# Exploring a minibinder for a Sphingomonadales SCP domain-containing protein

The target is an SCP domain-containing protein from Sphingomonadales, possibly just one domain of it.

Target sequence: MRTRNTVSFLLALAALLGACSAERPPWADGALVTERIPVGGAPQRLDNLSARILVLHNRERQAAGVAPLAWDRALAMSAAAYGPKLARIGQLRHSPGADRPGQGENLWMGTRDAYSVEEMIGGWINEKRIFRPGLFPDDVSRSGNWSDVAHYTQMIWPATTRIGCAVHKAGQWDYLICRYSPPGNVVGRRVP

Starting binder: MKTNEEQLKLLEFDEDGNLVKYGGNTVYFFEEDDDDDSIITAVAFVTDDDGKEWLQIIKLKKQ

The two are predicted to dock like this:
């Protein structure tokens, strides 16, 4: 039985008095540990991967006026499964669409252990400098070339609701693989 | 240096019990840690006095 509150509805009268400062829930009274990691230039860490990747996407999505993504463990497993295949190829290559039905894909490759996840995704976010709102693909890039902004348009794709990613290490390389569902970068759709 | 109780006071929740802020900074709420479901992991963006941006990771042991 879902005991999640209908508090916002059952307490509609209290809500009319304004956003009451919500009390800390009983479960949230335990030990709290915090730390900070820099958004750029930090030594690589792979802990809290889902939270770190999700925060970077959802801040961009909030700024673009689109709903946040949710983490999907099956997408993350799908991404992880592509890592060895990508490493055998030795360069960035999208998996065939038949191998990822209903999934969009962003890829990153670079020197092993040299980049944080924030820096990897920052490379996709940097495409924002030449992105413009418009119909995908012809209207979304100030450069006239949609491939220059295609990672960013997938990151903020309005219809996409789920993301899952994995980092794969092989030889001297790291690969970041992100999978998205529903897929973005659909011809004829507006972004955002 | 902050005590546990002082840090807990930086947490702000909405009416539905979702964590929404830490120290005045917007939090992206994550229910359970990837590796330990007794822990809630949350992340906020924080800009320090020098203008440098950080991810503030918050781990809270559930009671």

All structures and outcomes here are computed predictions, not measurements.

## D34E, W54Q and L55Y

Is the D34E, W54Q, L55Y variant better than the starting binder, worse, or tied? Better, by prediction.

Binder Tyr55 keeps leucine's contacts with target Val39, Arg52 and Val55 and adds a hydrogen bond to Glu118, so a ring with a polar tip may suit this mixed surface. Its strand neighbor Gln54 loses tryptophan's contact with target Ile37, while loop residue Glu34 gains a backbone hydrogen bond with target Arg73. Credit cannot be divided, and all three replacements enter the template, the best design so far.

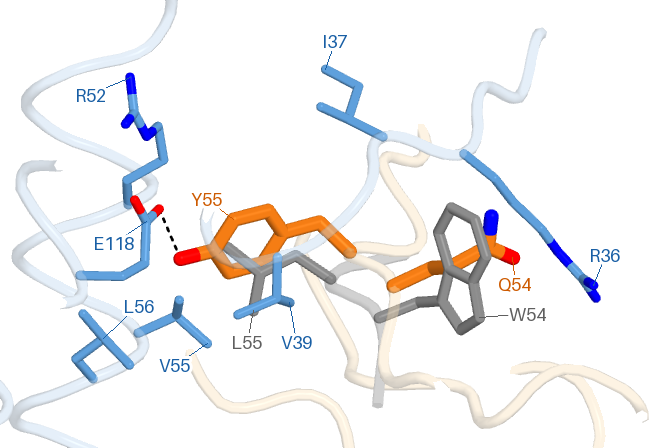
L55Y and W54Q near target Arg36, Val39 and Glu118, with old side chains gray, new ones orange and target residues blue. In every panel, a dashed line is a polar contact in that particular model; the text follows the consensus of the predictions, so the two can differ.

## E5W, E15V and Y55Q

Would E5W, E15V and Y55Q hurt binding? Yes, they are predicted to hurt badly.

The variant cannot be placed reliably on the target. Binder Glu5 and Glu15 only graze the target in the template, so losing the well-packed Tyr55 ring is the likeliest cause.

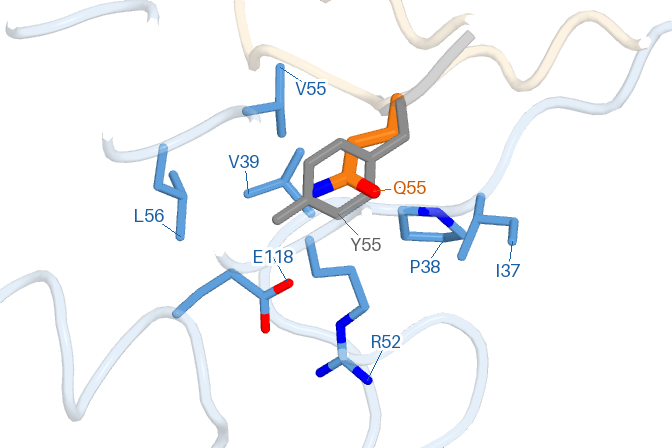
Y55Q overlaid on the template's pose, near target Val39, Arg52 and Glu118.

## Y28W, Y55D and Q56R

Are Y28W, Y55D and Q56R good or bad for binding? Very bad, the prediction says.

No dependable complex emerges, but charge repulsion is plausible: binder Asp55 would face target Glu118, and binder Arg56 would replace a glutamine that hydrogen-bonds to target Arg36. Tryptophan may also crowd the target helix where binder Tyr28 rests.

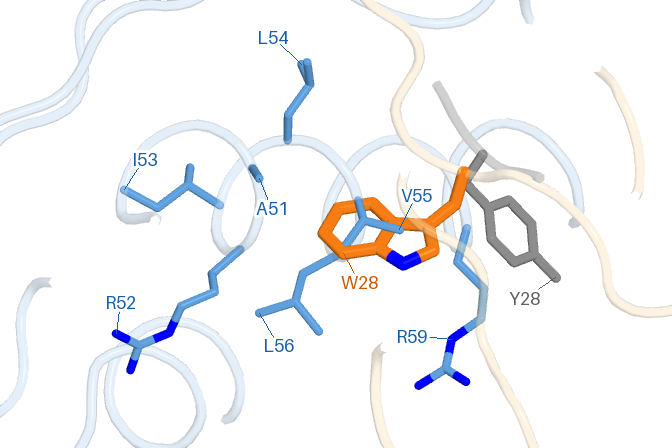
Y28W overlaid on the template's pose, near target Val55 and Arg59.

## F13M, E53S and Q63S

Is binding enhanced by F13M, E53S and Q63S? No, predicted binding is greatly diminished.

Binder Met13 loses phenylalanine's contacts with target Arg24 and Ala28. Binder Ser53 gives up a salt bridge to target Arg59, gaining a hydrogen bond to Gln62, and the binder's last residue lets go of target Trp27. The whole binder shifts, and any of these losses could contribute.

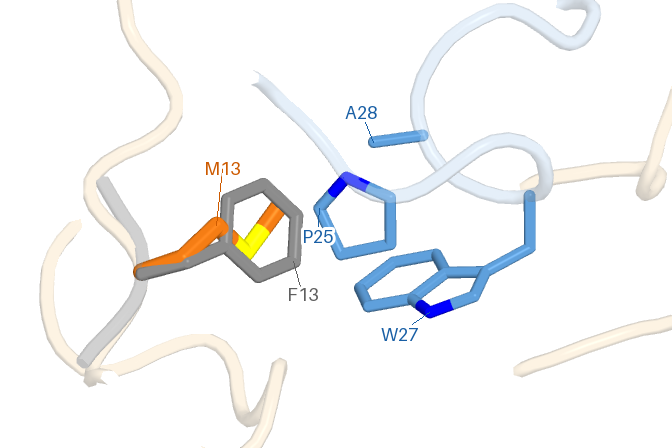
F13M near target Pro25, Trp27 and Ala28, with the old binder laid onto the new pose.

## F13K, E34D and Q56N

Do F13K, E34D and Q56N raise, lower or preserve binding? They are expected to lower it sharply.

The binder's position becomes uncertain. Its Lys13 would put a charge where a ring lay against target Pro25 and Trp27, probably a poor exchange. The shorter Asp34 and Asn56 might also miss their target partners, Ser50 and Arg36.

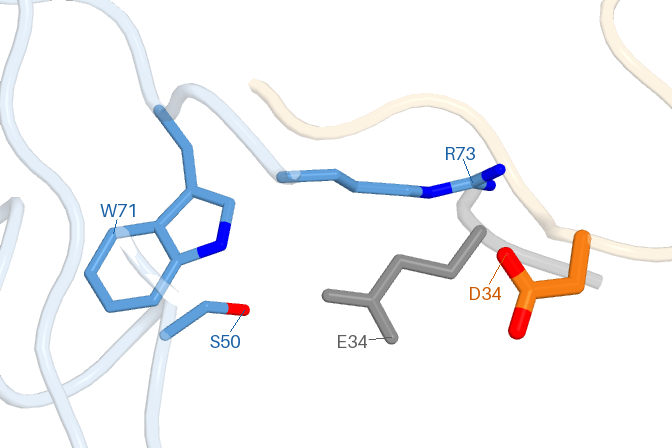
E34D overlaid on the template's pose, near target Ser50, Trp71 and Arg73.

## I58L

Does I58L come out better, worse or level? Better, as modelled, and it joins the template.

This side chain, on the binder strand that pairs with the target, moves from target Leu32 to Thr34. Leucine's different branching may fit more comfortably, but some packing elsewhere disappears, and the contacts do not really explain the gain.

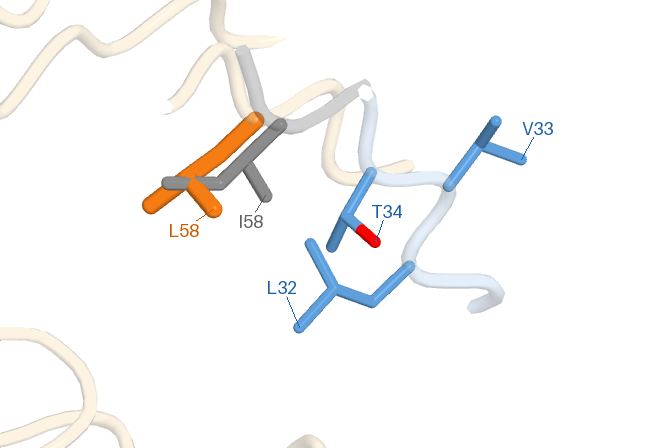
I58L beside target Leu32, Val33 and Thr34.

## E31S, I57E and K59E

Would E31S, I57E and K59E weaken the binder's hold? Yes, severely, according to the prediction.

No trustworthy arrangement is found. In the template, binder Ile57 lies against target Ile37 and pairs its backbone with Glu35. Glutamates at binder positions 57 and 59 could repel that acid, while Ser31 may lose contact with target Ala70 and Trp71.

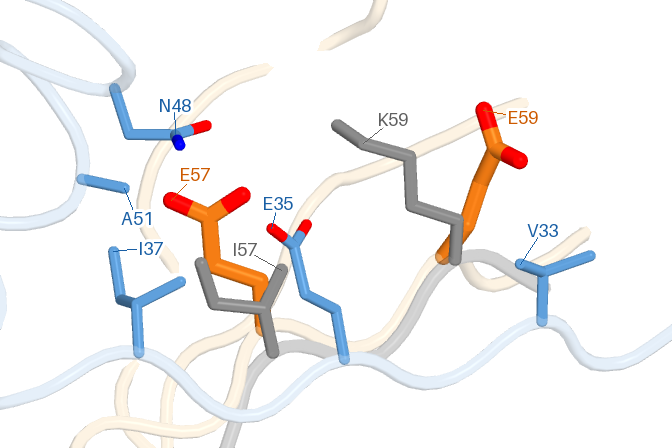
I57E and K59E overlaid on the template's pose, near target Val33, Glu35 and Ile37.

## Q7L

Good or bad for binding: Q7L? Bad, by prediction, so the template stands.

In the binder's helix, Gln7 hydrogen-bonds to target Thr34, whereas leucine leans on target Leu32. In this setting, the nonpolar contact apparently does not repay the lost bond.

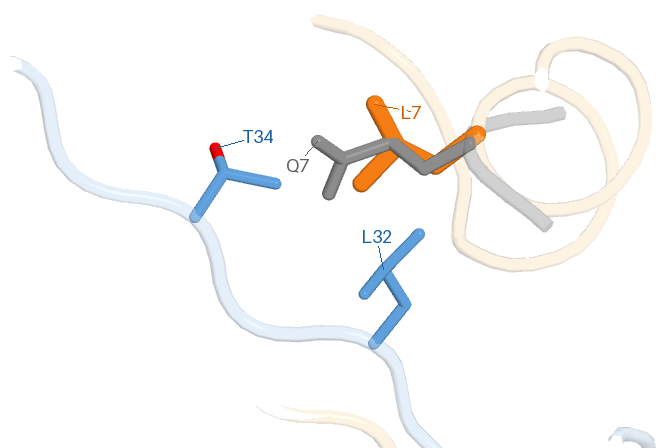
Q7L beside target Leu32 and Thr34.

## F13L

Does F13L enhance binding? No, modelled binding is much diminished.

On the binder's first strand, Phe13 spans target Arg24, Pro25, Trp27 and Ala28. Leucine reaches only Pro25 and Trp27, as methionine did, and binder Glu5 loses its salt bridge to target Arg24. This loop seems to need a broad aromatic face, beyond mere hydrophobicity.

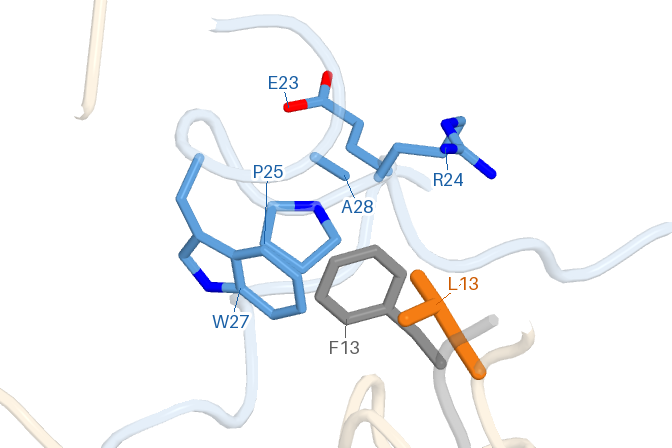
F13L beside target Arg24, Pro25, Trp27 and Ala28.

## F45I

Will F45I raise, lower or preserve binding? It is predicted to lower it.

From the binder's sheet, Phe45 bridges target Val39 and the helix bearing Val55, Leu56 and Arg59. Isoleucine retains only Val55 and Arg59, suggesting it is too small to cover this patch.

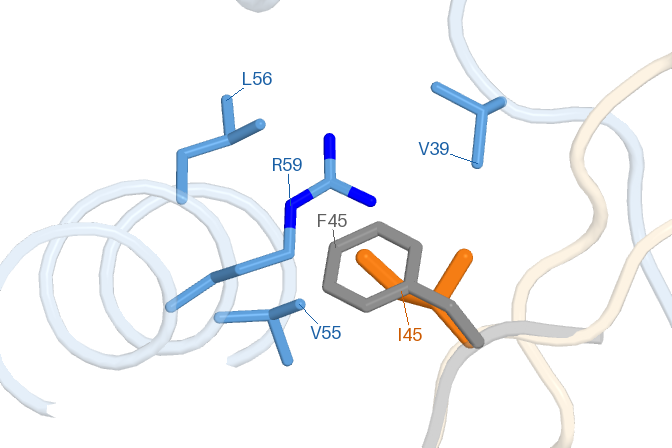
F45I beside target Val39, Val55, Leu56 and Arg59.

## Y28S

Better, worse or a tie for Y28S? Far worse, as computed.

Binder Tyr28, also in the sheet, lies along target Val55, Asn58, Arg59 and Gln62. Serine keeps a hydroxyl but touches only Val55, so the ring's reach along the helix probably matters.

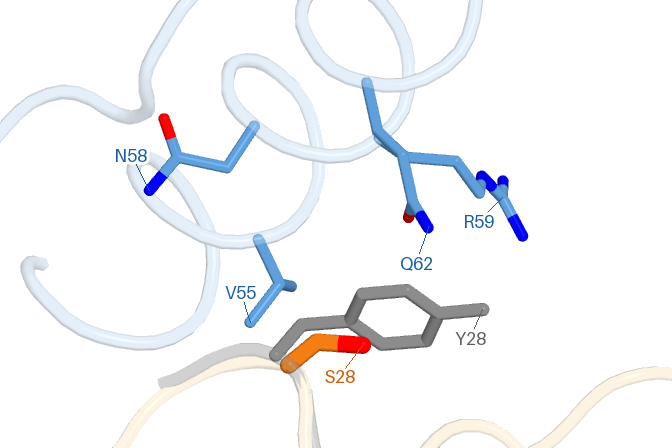
Y28S beside target Val55, Asn58, Arg59 and Gln62.

## Q7L, Y22F and V43A

Would Q7L, Y22F and V43A hurt how the binder sticks? No, they are predicted to help, and this variant becomes the template.

Binder Leu7 again meets target Leu32, but now the sheet residue Phe22 settles against target Thr34, which tyrosine only brushed. Binder Ala43 largely withdraws from target Val55, while binder Glu31 and Glu34 gain packing against target Trp71. Since Q7L alone was unfavorable, one or both companions presumably outweigh its cost or give it a better setting.

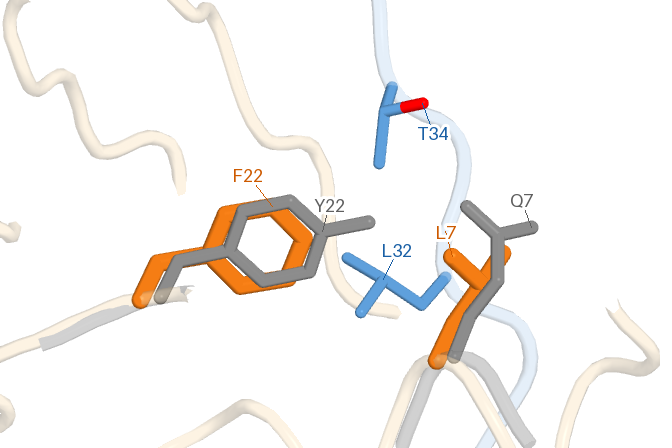
Q7L and Y22F beside target Leu32 and Thr34.

## L8V, Y28D and Y55L

Is combining L8V, Y28D and Y55L good or bad for binding? Very bad, in the model.

No convincing bound arrangement remains. Binder positions 28 and 55 both lose rings that touched target Val55, and Val8 offers less reach toward target Leu32. The starting binder formed an interface with Leu55, so that reversal is unlikely to be the whole explanation.

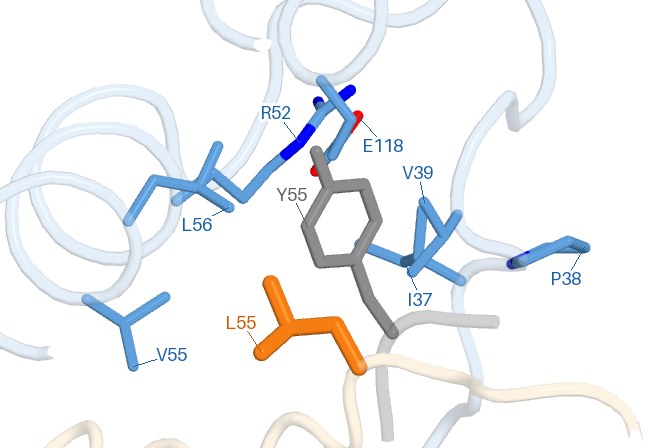
Y55L overlaid on the template's pose, near target Val39, Arg52 and Glu118.

## L8A, F29V and L58I

Is binding enhanced by L8A, F29V and L58I? No, it is expected to fall steeply.

Ala8 in the binder's helix scarcely reaches target Arg24 and Leu32, and Val29 in its sheet loses target Ala51. Binder Ile58 still touches target Thr34 but undoes an earlier gain. Thinner packing probably contributes.

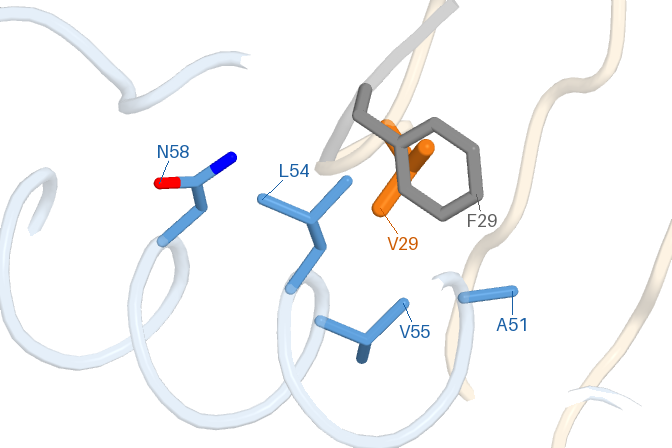
F29V beside target Ala51, Leu54 and Val55.

## E34D

Does E34D raise, lower or preserve binding? It roughly preserves predicted binding, and the template keeps Glu34.

The shorter aspartate loses hydrogen bonds with target Trp71 and Arg73, suggesting that these loop contacts add little. That also points toward F13K or Q56N as the trouble in the earlier variant containing E34D.

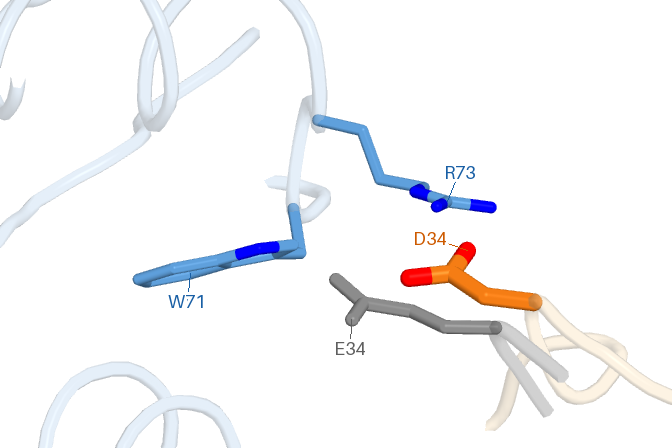
E34D beside target Trp71 and Arg73.

## The resulting design and its lessons

The best design carries Q7L, Y22F, D34E, V43A, W54Q, L55Y and I58L, and is predicted to bind far better than the start.

Final binder: MKTNEELLKLLEFDEDGNLVKFGGNTVYFFEEDEDDDSIITAAAFVTDDDGKEQYQILKLKKQ

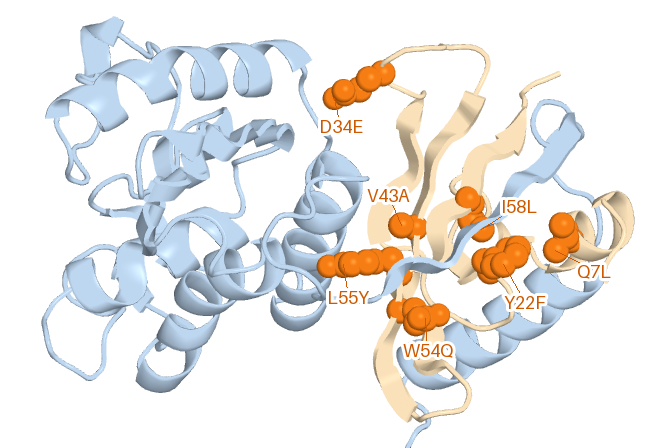
The final complex, with the target pale blue, the binder pale orange and side chains that differ from the start as orange spheres.

The predictions favor a binder whose residues 53 to 61 pair backbone to backbone with target residues 30 to 39, supported by aromatic side chains. The clearest cases are binder Phe13 against the target's Trp27 loop, and binder Tyr28 and Phe45 against its Val55 helix. Leucine is preferred to isoleucine at binder position 58, while position 34 accepts either acid.

Combined replacements give less direct support for the binder's Tyr55, Phe22 and Phe29 rings and its nonpolar Leu8 and Ile57. Its Leu7 is favored only in the company of Phe22 and Ala43. The predictions argue against shrinking the central rings and, more tentatively, against placing like charges opposite target Glu35, Arg36 or Glu118.